# Mutating a nanobody against translation initiation factor 1A

The target was translation initiation factor 1A from the TACK group: MSKNEEGSSRELVLPGEGQLVGVVAQLLGFNRVKVKCADGKTRICRIPGKMIKKIWLREGDLVLVAPWDFQSDQKGDIIWRYDRNEIKILKSKGLLGVLA

The starting nanobody, numbered sequentially like the target rather than by an antibody scheme, was: EVQLVESGGGVVQPGGSLRLSCAASGSISNVGVMAWYRQAPGKQRELVALIFDDGPINSADSVKGRFTISRVNAKDTVYLQMNSLRPEDTALYYCYMFESRGRDEYDYWGQGTLVTVSS

Computed backbone of the complex, before any changes:
């Protein structure tokens, strides 16, 4: 269950169809990141150009992964980084999978 | 059982060149990352250069412009062309490859090939 603060516009981004939560395992440079995902698979994920200036990733961060259509078990895009409160909500919704 | 086999190390004068090669000794199906690391005596292992299966490269600042990584996906082989070598480049150079299959992930490491740049 997500909560918005009054005067705040940060909506909780939940996984859509085919999307899943992952944890950052390693930063690889060139905006590429090794991510251990909720389905137990490890993907090499890209930080899309629109996101490069907006997010700073560290090992251990939880992220939203959109697997690519091609090589979907091995590759994906990082489309969101979760904060502490959002992680609590994801956990309560059972969305962490093998990461919990 | 897959093993990485490195070659091309040796002794070279400052300013010289070497080309390192590394190939997998078995069949691996989807190597997302290939890389070279190095470890000088008394120091931690450090990334030298890394290449993704679709071509992008990340190199350490200390080797940019001097070292070039490349890979041949069909042969599971990675190369490191080392030019303008310096005594500070003296180290054991390790080949690294990463593969994921389903829920399994594999980090493969070579045994290392010694590069010595004589002063």
């Amino acid at each position: 269950m997500s909560k918005n603060e009054e005067g705040s516009s940060r909506e909780l981004v939940l996984p859509g169809e085919g999307q899943l939560v992952g944890v950052v395992a390693q930063l690889l440079g060139f905006n590429r990141v090794k991510v251990k995902c909720a389905d137990g698979k490890t993907r090499i994920c890209r930080i899309p150009g629109k996101m490069i200036k907006k997010i700073w990733l560290r090992e251990g961060d939880l992220v939203l992964v959109a697997p690519w259509d091609f090589q979907s078990d091995q590759k994906g895009d990082i489309i969101w980084r979760y904060d502490r409160n959002e992680i609590k909500i994801l956990k309560s919704k059972g969305l962490l999978g093998v990461l919990a | 059982e897959v093993q990485l086999v490195e070659s091309g190390g040796g002794v070279v004068q400052p300013g010289g060149s070497l080309r390192l090669s590394c190939a997998a000794s078995g069949s691996i199906s989807n190597v997302g990352v290939m890389a070279w690391y190095r470890q000088a005596p008394g120091k931690q292992r450090e990334l030298v250069a890394l290449i993704f299966d679709d071509g992008p490269i990340n190199s350490a600042d200390s080797v940019k412009g001097r070292f070039t990584i490349s890979r041949v996906n069909a042969k599971d082989t990675v190369y490191l062309q080392m030019n303008s070598l310096r005594p500070e480049d003296t180290a054991l150079y390790y080949c690294y490859m990463f593969e994921s299959r389903g829920r399994d992930e594999y980090d493969y490491w070579g045994q290392g090939t010694l590069v010595t740049v004589s002063s």

All structures and effects on binding described here were computational judgments of a predicted interface, not measurements.

## The CDR3 loop

Grafting Gly102Asn onto the baseline, meaning the best design so far, was predicted to loosen its grip on the target. The binder's Gly102 had only grazed target Lys41, and the mutant could not be placed on the target with confidence. With so little contact to lose, glycine may have mattered for the backbone shapes it allows.

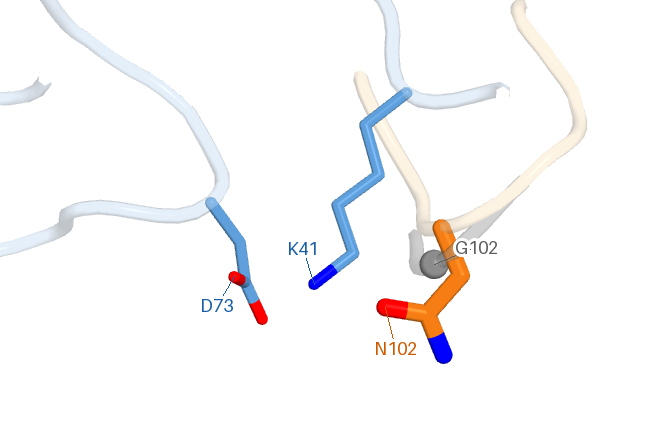
Gly102Asn near target Lys41 and Asp73, with the old side chain in gray, the new one in orange and target residues in blue. Dashes in these pictures mark polar contacts in a single prediction; only those that persist from model to model count as bonds in the text.

There was reason to expect that Tyr96Phe + Glu105Gln would weaken binding. In the baseline, Tyr96 hydrogen-bonded to target Lys34, while Glu105 hydrogen-bonded to and lay against target Thr42. The mutant had no reliable pose. Phenylalanine lacks the bonding hydroxyl and glutamine lacks the negative charge, so either mutation could have been responsible.

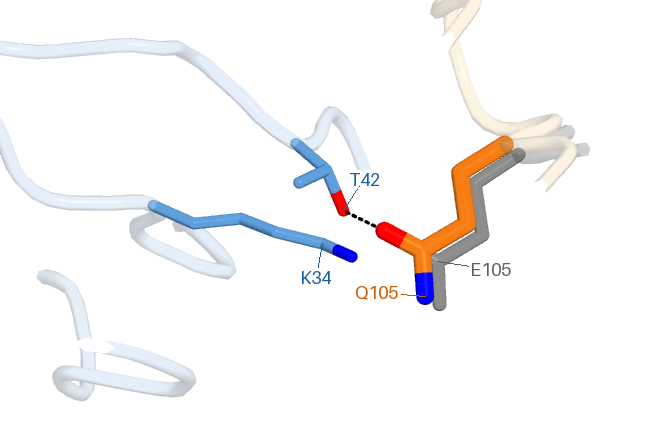
Glu105Gln with target Lys34 and Thr42.

In the predictions, the Gly102Arg mutant seemed to bind less strongly than the baseline. Its placement was uncertain. A positive charge beside target Lys41 could have been unfavorable, but neutral asparagine had also fared poorly, making the loss of glycine the simpler explanation.

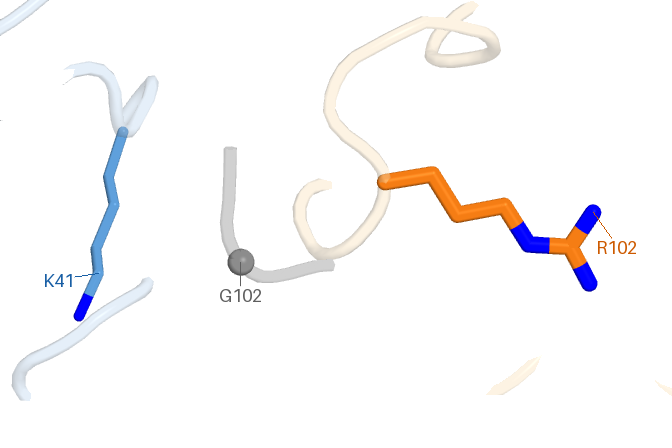
Gly102Arg, laid onto the earlier design's pose, beside target Lys41.

Ser100Asp probably impaired binding, according to the modelling. The binder's Ser100 had hydrogen-bonded to the backbone of target Thr42, and no dependable pose emerged with aspartate. A serine hydroxyl can both donate and accept hydrogen bonds, whereas a carboxylate only accepts them and is costly to shield from water.

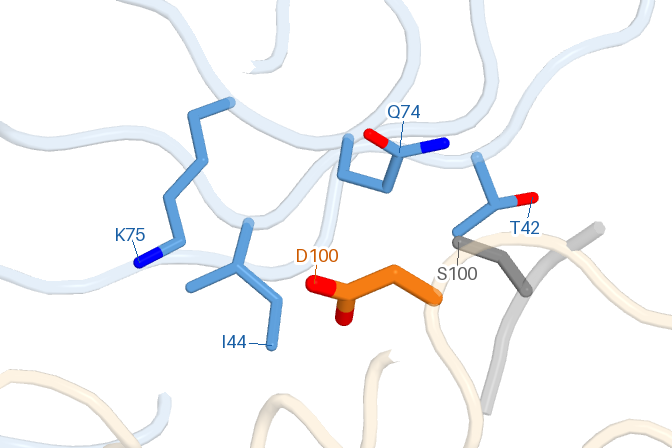
Ser100Asp, laid onto the earlier design's pose, with target Thr42, Ile44, Gln74 and Lys75.

Predicted binding after Ile57Leu + Gly102Asn was worse than that of the baseline. Ile57, in CDR2, had only brushed target Phe30, and the mutant's position on the target was unclear. Gly102Asn had already been unfavorable alone, so this showed only that leucine did not rescue it. The starting design remained the baseline.

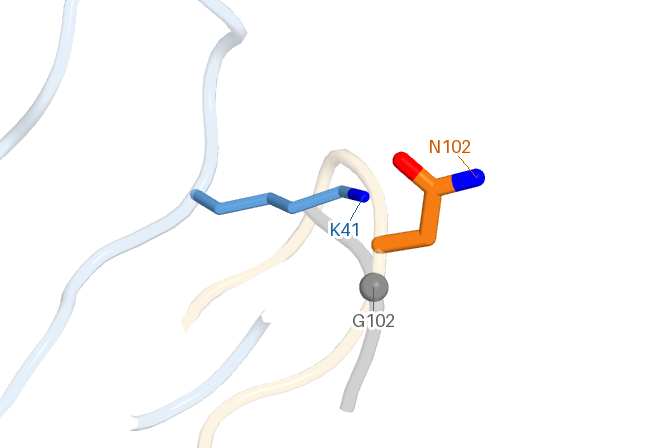
Gly102Asn beside target Lys41.

## CDR1 and CDR3 around target Ile44 and Thr42

After Gly32Leu + Arg103Lys, the binder was predicted to hold the target more tightly than the baseline did. In CDR1, Gly32 had scarcely reached target Ile44, whereas leucine packed against both Ile44 and Gln74 of the target. Arg103 had hydrogen-bonded to the backbone of target Asp39 and rested on target Gly40, but lysine only skimmed target Gly40 and Lys41. The binder's Ser100 also lost its bond to target Thr42. New hydrophobic packing plausibly outweighed these losses, although neither mutation was tested alone. Both were carried forward.

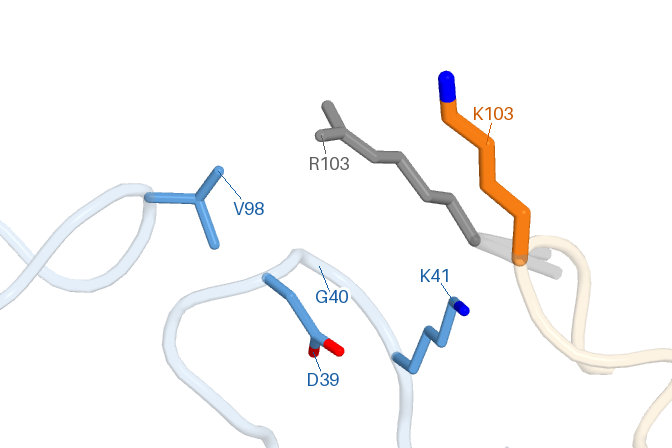
Arg103Lys with target Asp39, Gly40, Lys41 and Val98.

Grafting Asn58Gln + Phe98Leu onto this baseline greatly loosened its predicted grip. In CDR2, Asn58 had hydrogen-bonded to the backbone of target Leu28 and lain against target Gly29. Phe98 had covered Lys34, Thr42 and Ile44 on the target's strands. No trustworthy pose remained. The longer amide may have overshot its partner, or leucine may have covered too little of the surface that the ring had spanned.

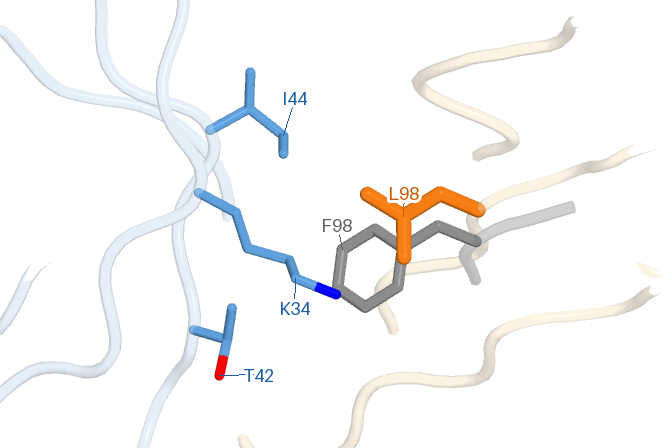
Phe98Leu with target Lys34, Thr42 and Ile44.

Val33Ala was expected to make binding weaker. Valine had packed against target Ile44, which alanine hardly reached. The binder's Ser100 regained its bond to the backbone of target Thr42, but this apparently did not make up for removing two methyl groups from a hydrophobic contact.

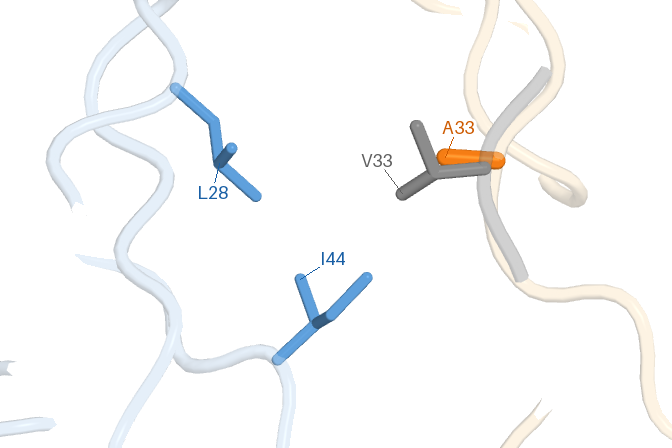
Val33Ala with target Leu28 and Ile44.

The Ser100Leu + Glu105Ser mutant seemed, by computation, to bind far less strongly than the baseline, and it had no convincing pose. Ser100 had lightly touched target Thr42, Asp73 and Gln74, polar surroundings that might suit leucine poorly. Serine at 105 was also perhaps too short to keep glutamate's hydrogen bond and packing with target Thr42. The two effects could not be separated.

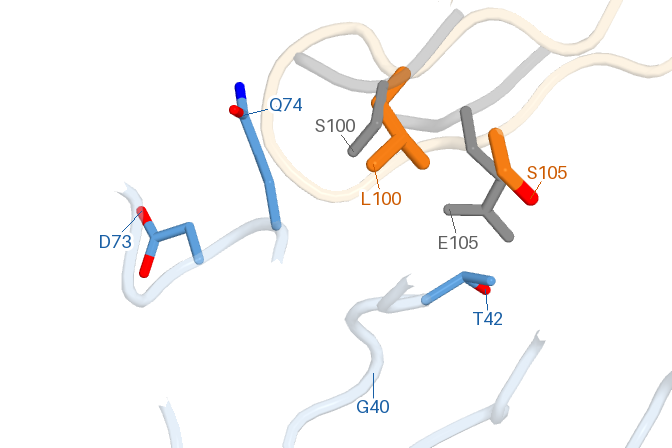
Ser100Leu + Glu105Ser with target Gly40, Thr42, Asp73 and Gln74.

## CDR2 and target Lys75, Arg32 and Phe30

Asp53Tyr was predicted to impair binding severely. The binder's Asp53 had formed a salt bridge with target Lys75, and the tyrosine mutant could not be positioned reliably. The mutation removed a charge and added a bulky ring, and either might have disrupted the site.

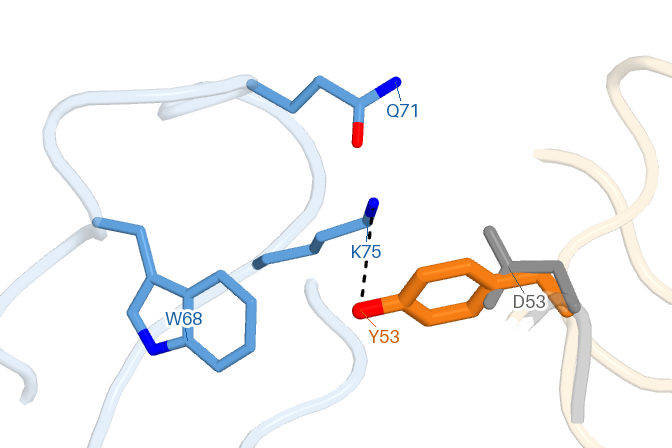
Asp53Tyr with target Trp68, Gln71 and Lys75.

Computed binding after Asp53Gln was better than that of the baseline. Glutamine exchanged the salt bridge for hydrogen bonds to both Gln71 and Lys75 of the target. In the binder's CDR3, Ser100 recovered its bond to the backbone of target Thr42, and Lys103 settled against target Gly40. A negative charge at 53 thus appeared dispensable, which pointed to size or shape as tyrosine's problem. Gln53 joined the baseline.

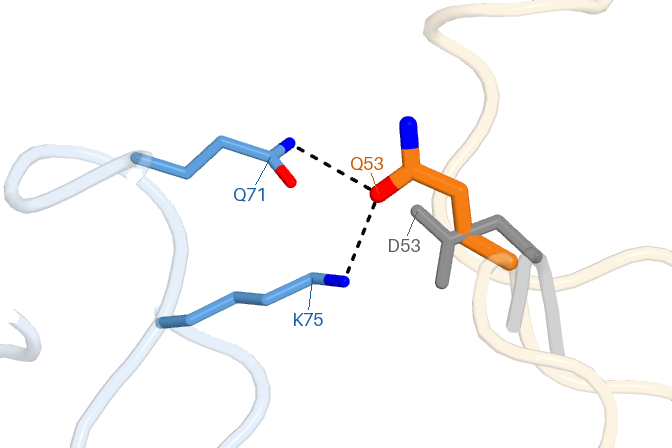
Asp53Gln with target Gln71 and Lys75.

After Phe52Pro, the modelled binder held on more tightly than the baseline did. Phenylalanine had packed against target Leu28, Arg32 and Ile44, while proline kept only the Arg32 contact. Around it, the binder's Leu50 and framework Leu47 came to rest on target Phe30, and Gln53 packed against target Lys75. The binder's Pro56 left target Phe30, and Asn58 lost its bond to the backbone of target Leu28. A smaller, more rigid residue may have let CDR2 seat itself better overall, even while making fewer contacts itself. Pro52 was kept.

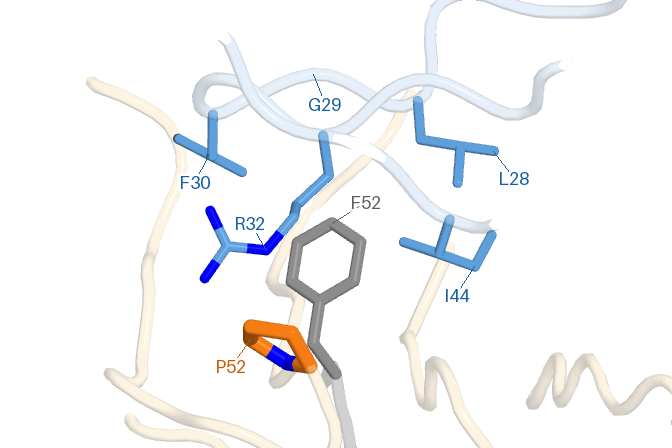
Phe52Pro with target Leu28, Gly29, Phe30, Arg32 and Ile44.

Grafting Pro52Tyr + Phe98Ser onto the new baseline was predicted to loosen its grip sharply, and the pose became uncertain. Tyrosine replaced the proline that lay on target Arg32, possibly undoing the new seating of CDR2. Serine removed the ring covering target Lys34, Thr42 and Ile44. Either could have accounted for the drop.

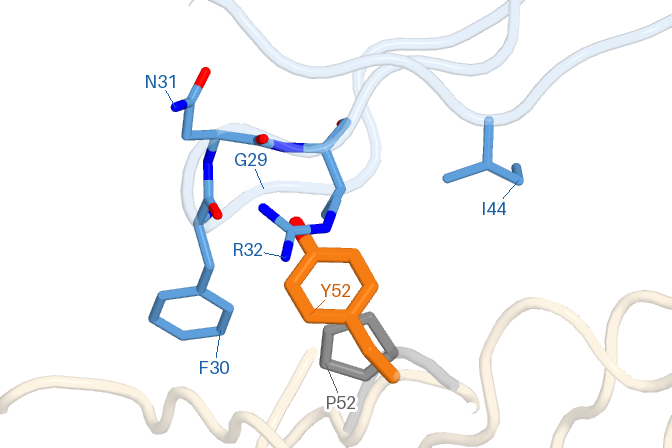
Pro52Tyr, laid onto the earlier design's pose, with target Gly29, Phe30, Asn31, Arg32 and Ile44.

There was reason to expect that Gln53Asp would make binding much weaker. Aspartate kept a hydrogen bond to target Gln71 and restored the salt bridge to target Lys75, but lost glutamine's packing against that lysine. The binder's Gly102 gained a backbone-to-backbone bond with target Thr42, while Lys103 slipped off target Gly40. These changes did not readily explain so large a decline. Still, glutamine had now been preferred to aspartate with either phenylalanine or proline at 52.

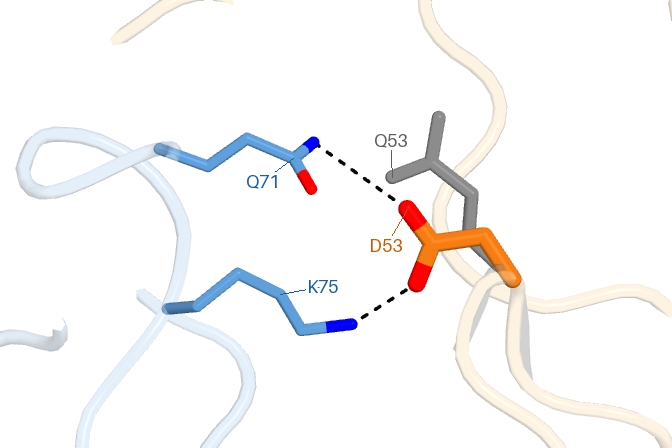
Gln53Asp with target Gln71 and Lys75.

The Ser59Ala mutant seemed to bind about as strongly as the baseline in the predictions. Serine and alanine both made only glancing contact with target Phe30, suggesting that the hydroxyl contributed little. The baseline retained Ser59.

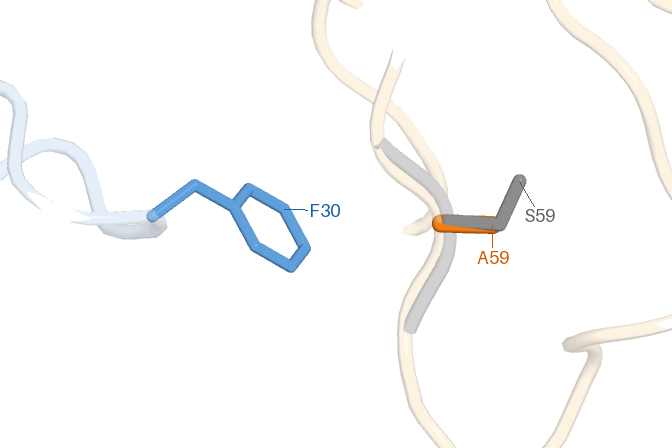
Ser59Ala beside target Phe30.

Gln53Pro probably impaired binding, as modelled. Proline packed against target Ile44 and Lys75 and bonded to Lys75 through its backbone, but glutamine's side-chain hydrogen bonds were gone, including the one to target Gln71. A backbone bond to target Arg32 also shifted from the binder's Gly55 to Asp54. The added packing apparently could not replace the reach of the amide.

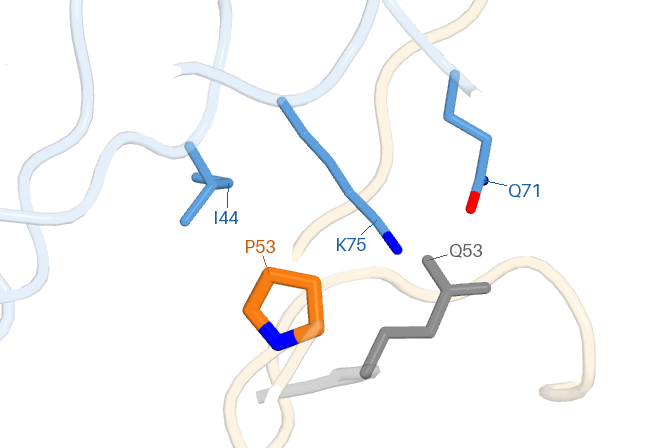
Gln53Pro with target Ile44, Gln71 and Lys75.

Predicted binding after Pro52Trp was far worse than that of the baseline. Proline had fitted against target Arg32, whereas tryptophan gave no credible pose. Phenylalanine had been accommodated here earlier, so aromatic character was not excluded, but the larger indole may have exceeded the available room.

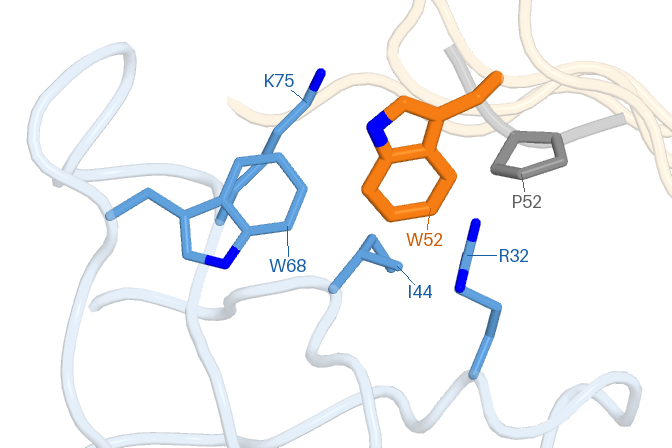
Pro52Trp with target Arg32, Ile44, Trp68 and Lys75.

After Asn58Thr + Gly102Ser, the binder was expected to hold on far more loosely than the baseline did. Threonine lay against target Phe30 as Asn58 now did, and serine, like glycine, only grazed target Lys41. The binder's Asp54 gained packing on target Lys75, while Gly55 lost its backbone bond to target Arg32. Such modest changes left the size of the loss unexplained. It fitted the earlier results for replacing Gly102, but threonine could also have contributed.

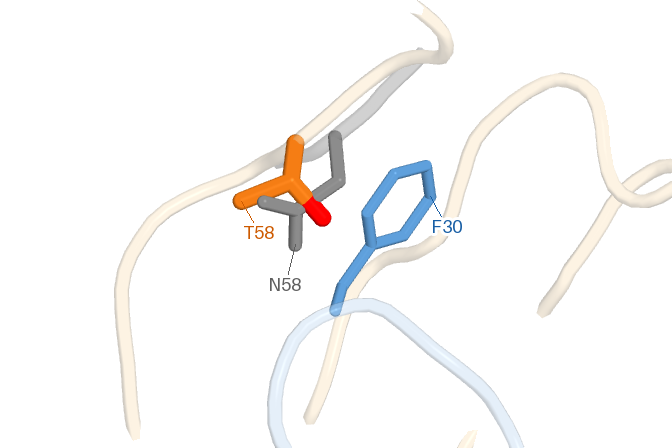
Asn58Thr beside target Phe30.

Grafting Asp54Tyr onto the baseline greatly loosened its predicted grip. Aspartate had formed salt bridges with both Arg32 and Lys75 of the target and packed against target Trp68. The mutant could not be placed with any certainty. A small carboxylate shared between two positive side chains was probably ill served by a large neutral replacement.

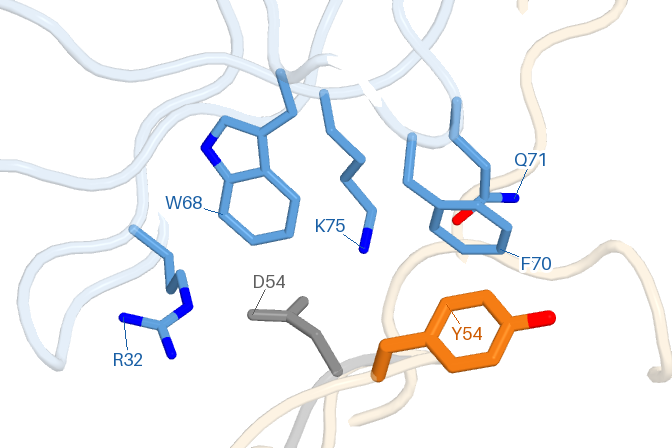
Asp54Tyr with target Arg32, Trp68, Phe70, Gln71 and Lys75.

## The whole interface

The best design carried Gly32Leu + Phe52Pro + Asp53Gln + Arg103Lys. It had a confidently modelled interface and was predicted to bind far better than the starting nanobody.

Its sequence was: EVQLVESGGGVVQPGGSLRLSCAASGSISNVLVMAWYRQAPGKQRELVALIPQDGPINSADSVKGRFTISRVNAKDTVYLQMNSLRPEDTALYYCYMFESRGKDEYDYWGQGTLVTVSS

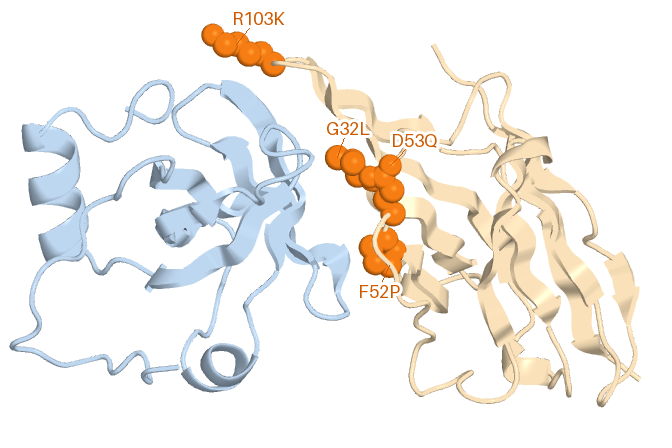
The whole final complex, with the target in pale blue, the binder in pale orange and side chains that differ from the start as orange spheres.

## What the target asked of a binder

The predictions favored hydrophobic cover over target Ile44, supplied by the binder's Leu32, Val33 and Phe98, with the phenylalanine also spanning target Lys34 and Thr42. Only the contribution of Val33 was tested in isolation. The binder's Leu47 and Leu50 formed a second nonpolar patch on target Phe30.

In CDR2, they favored compact proline at 52 against target Arg32, glutamine at 53 reaching target Gln71 and Lys75, and aspartate at 54 between target Arg32 and Lys75. Charge pairing was therefore specific to position: the carboxylate appeared valuable at 54, while a neutral amide did better next door. Position 59 accepted serine or alanine.

In CDR3, they favored keeping Gly102 and the polar contacts, with Tyr96 and Asp107 engaging target Lys34, and Ser100 and Glu105 engaging target Thr42. Asp107 was never varied, and Tyr96 and Glu105 were changed only in double mutants.

The predictions argued against tryptophan at 52, tyrosine at 53 or 54, aspartate at 100, shrinking Val33 and adding a side chain at 102. With less certainty, because the mutations came in pairs, they also discouraged replacing Asn58 or giving up the ring of Phe98.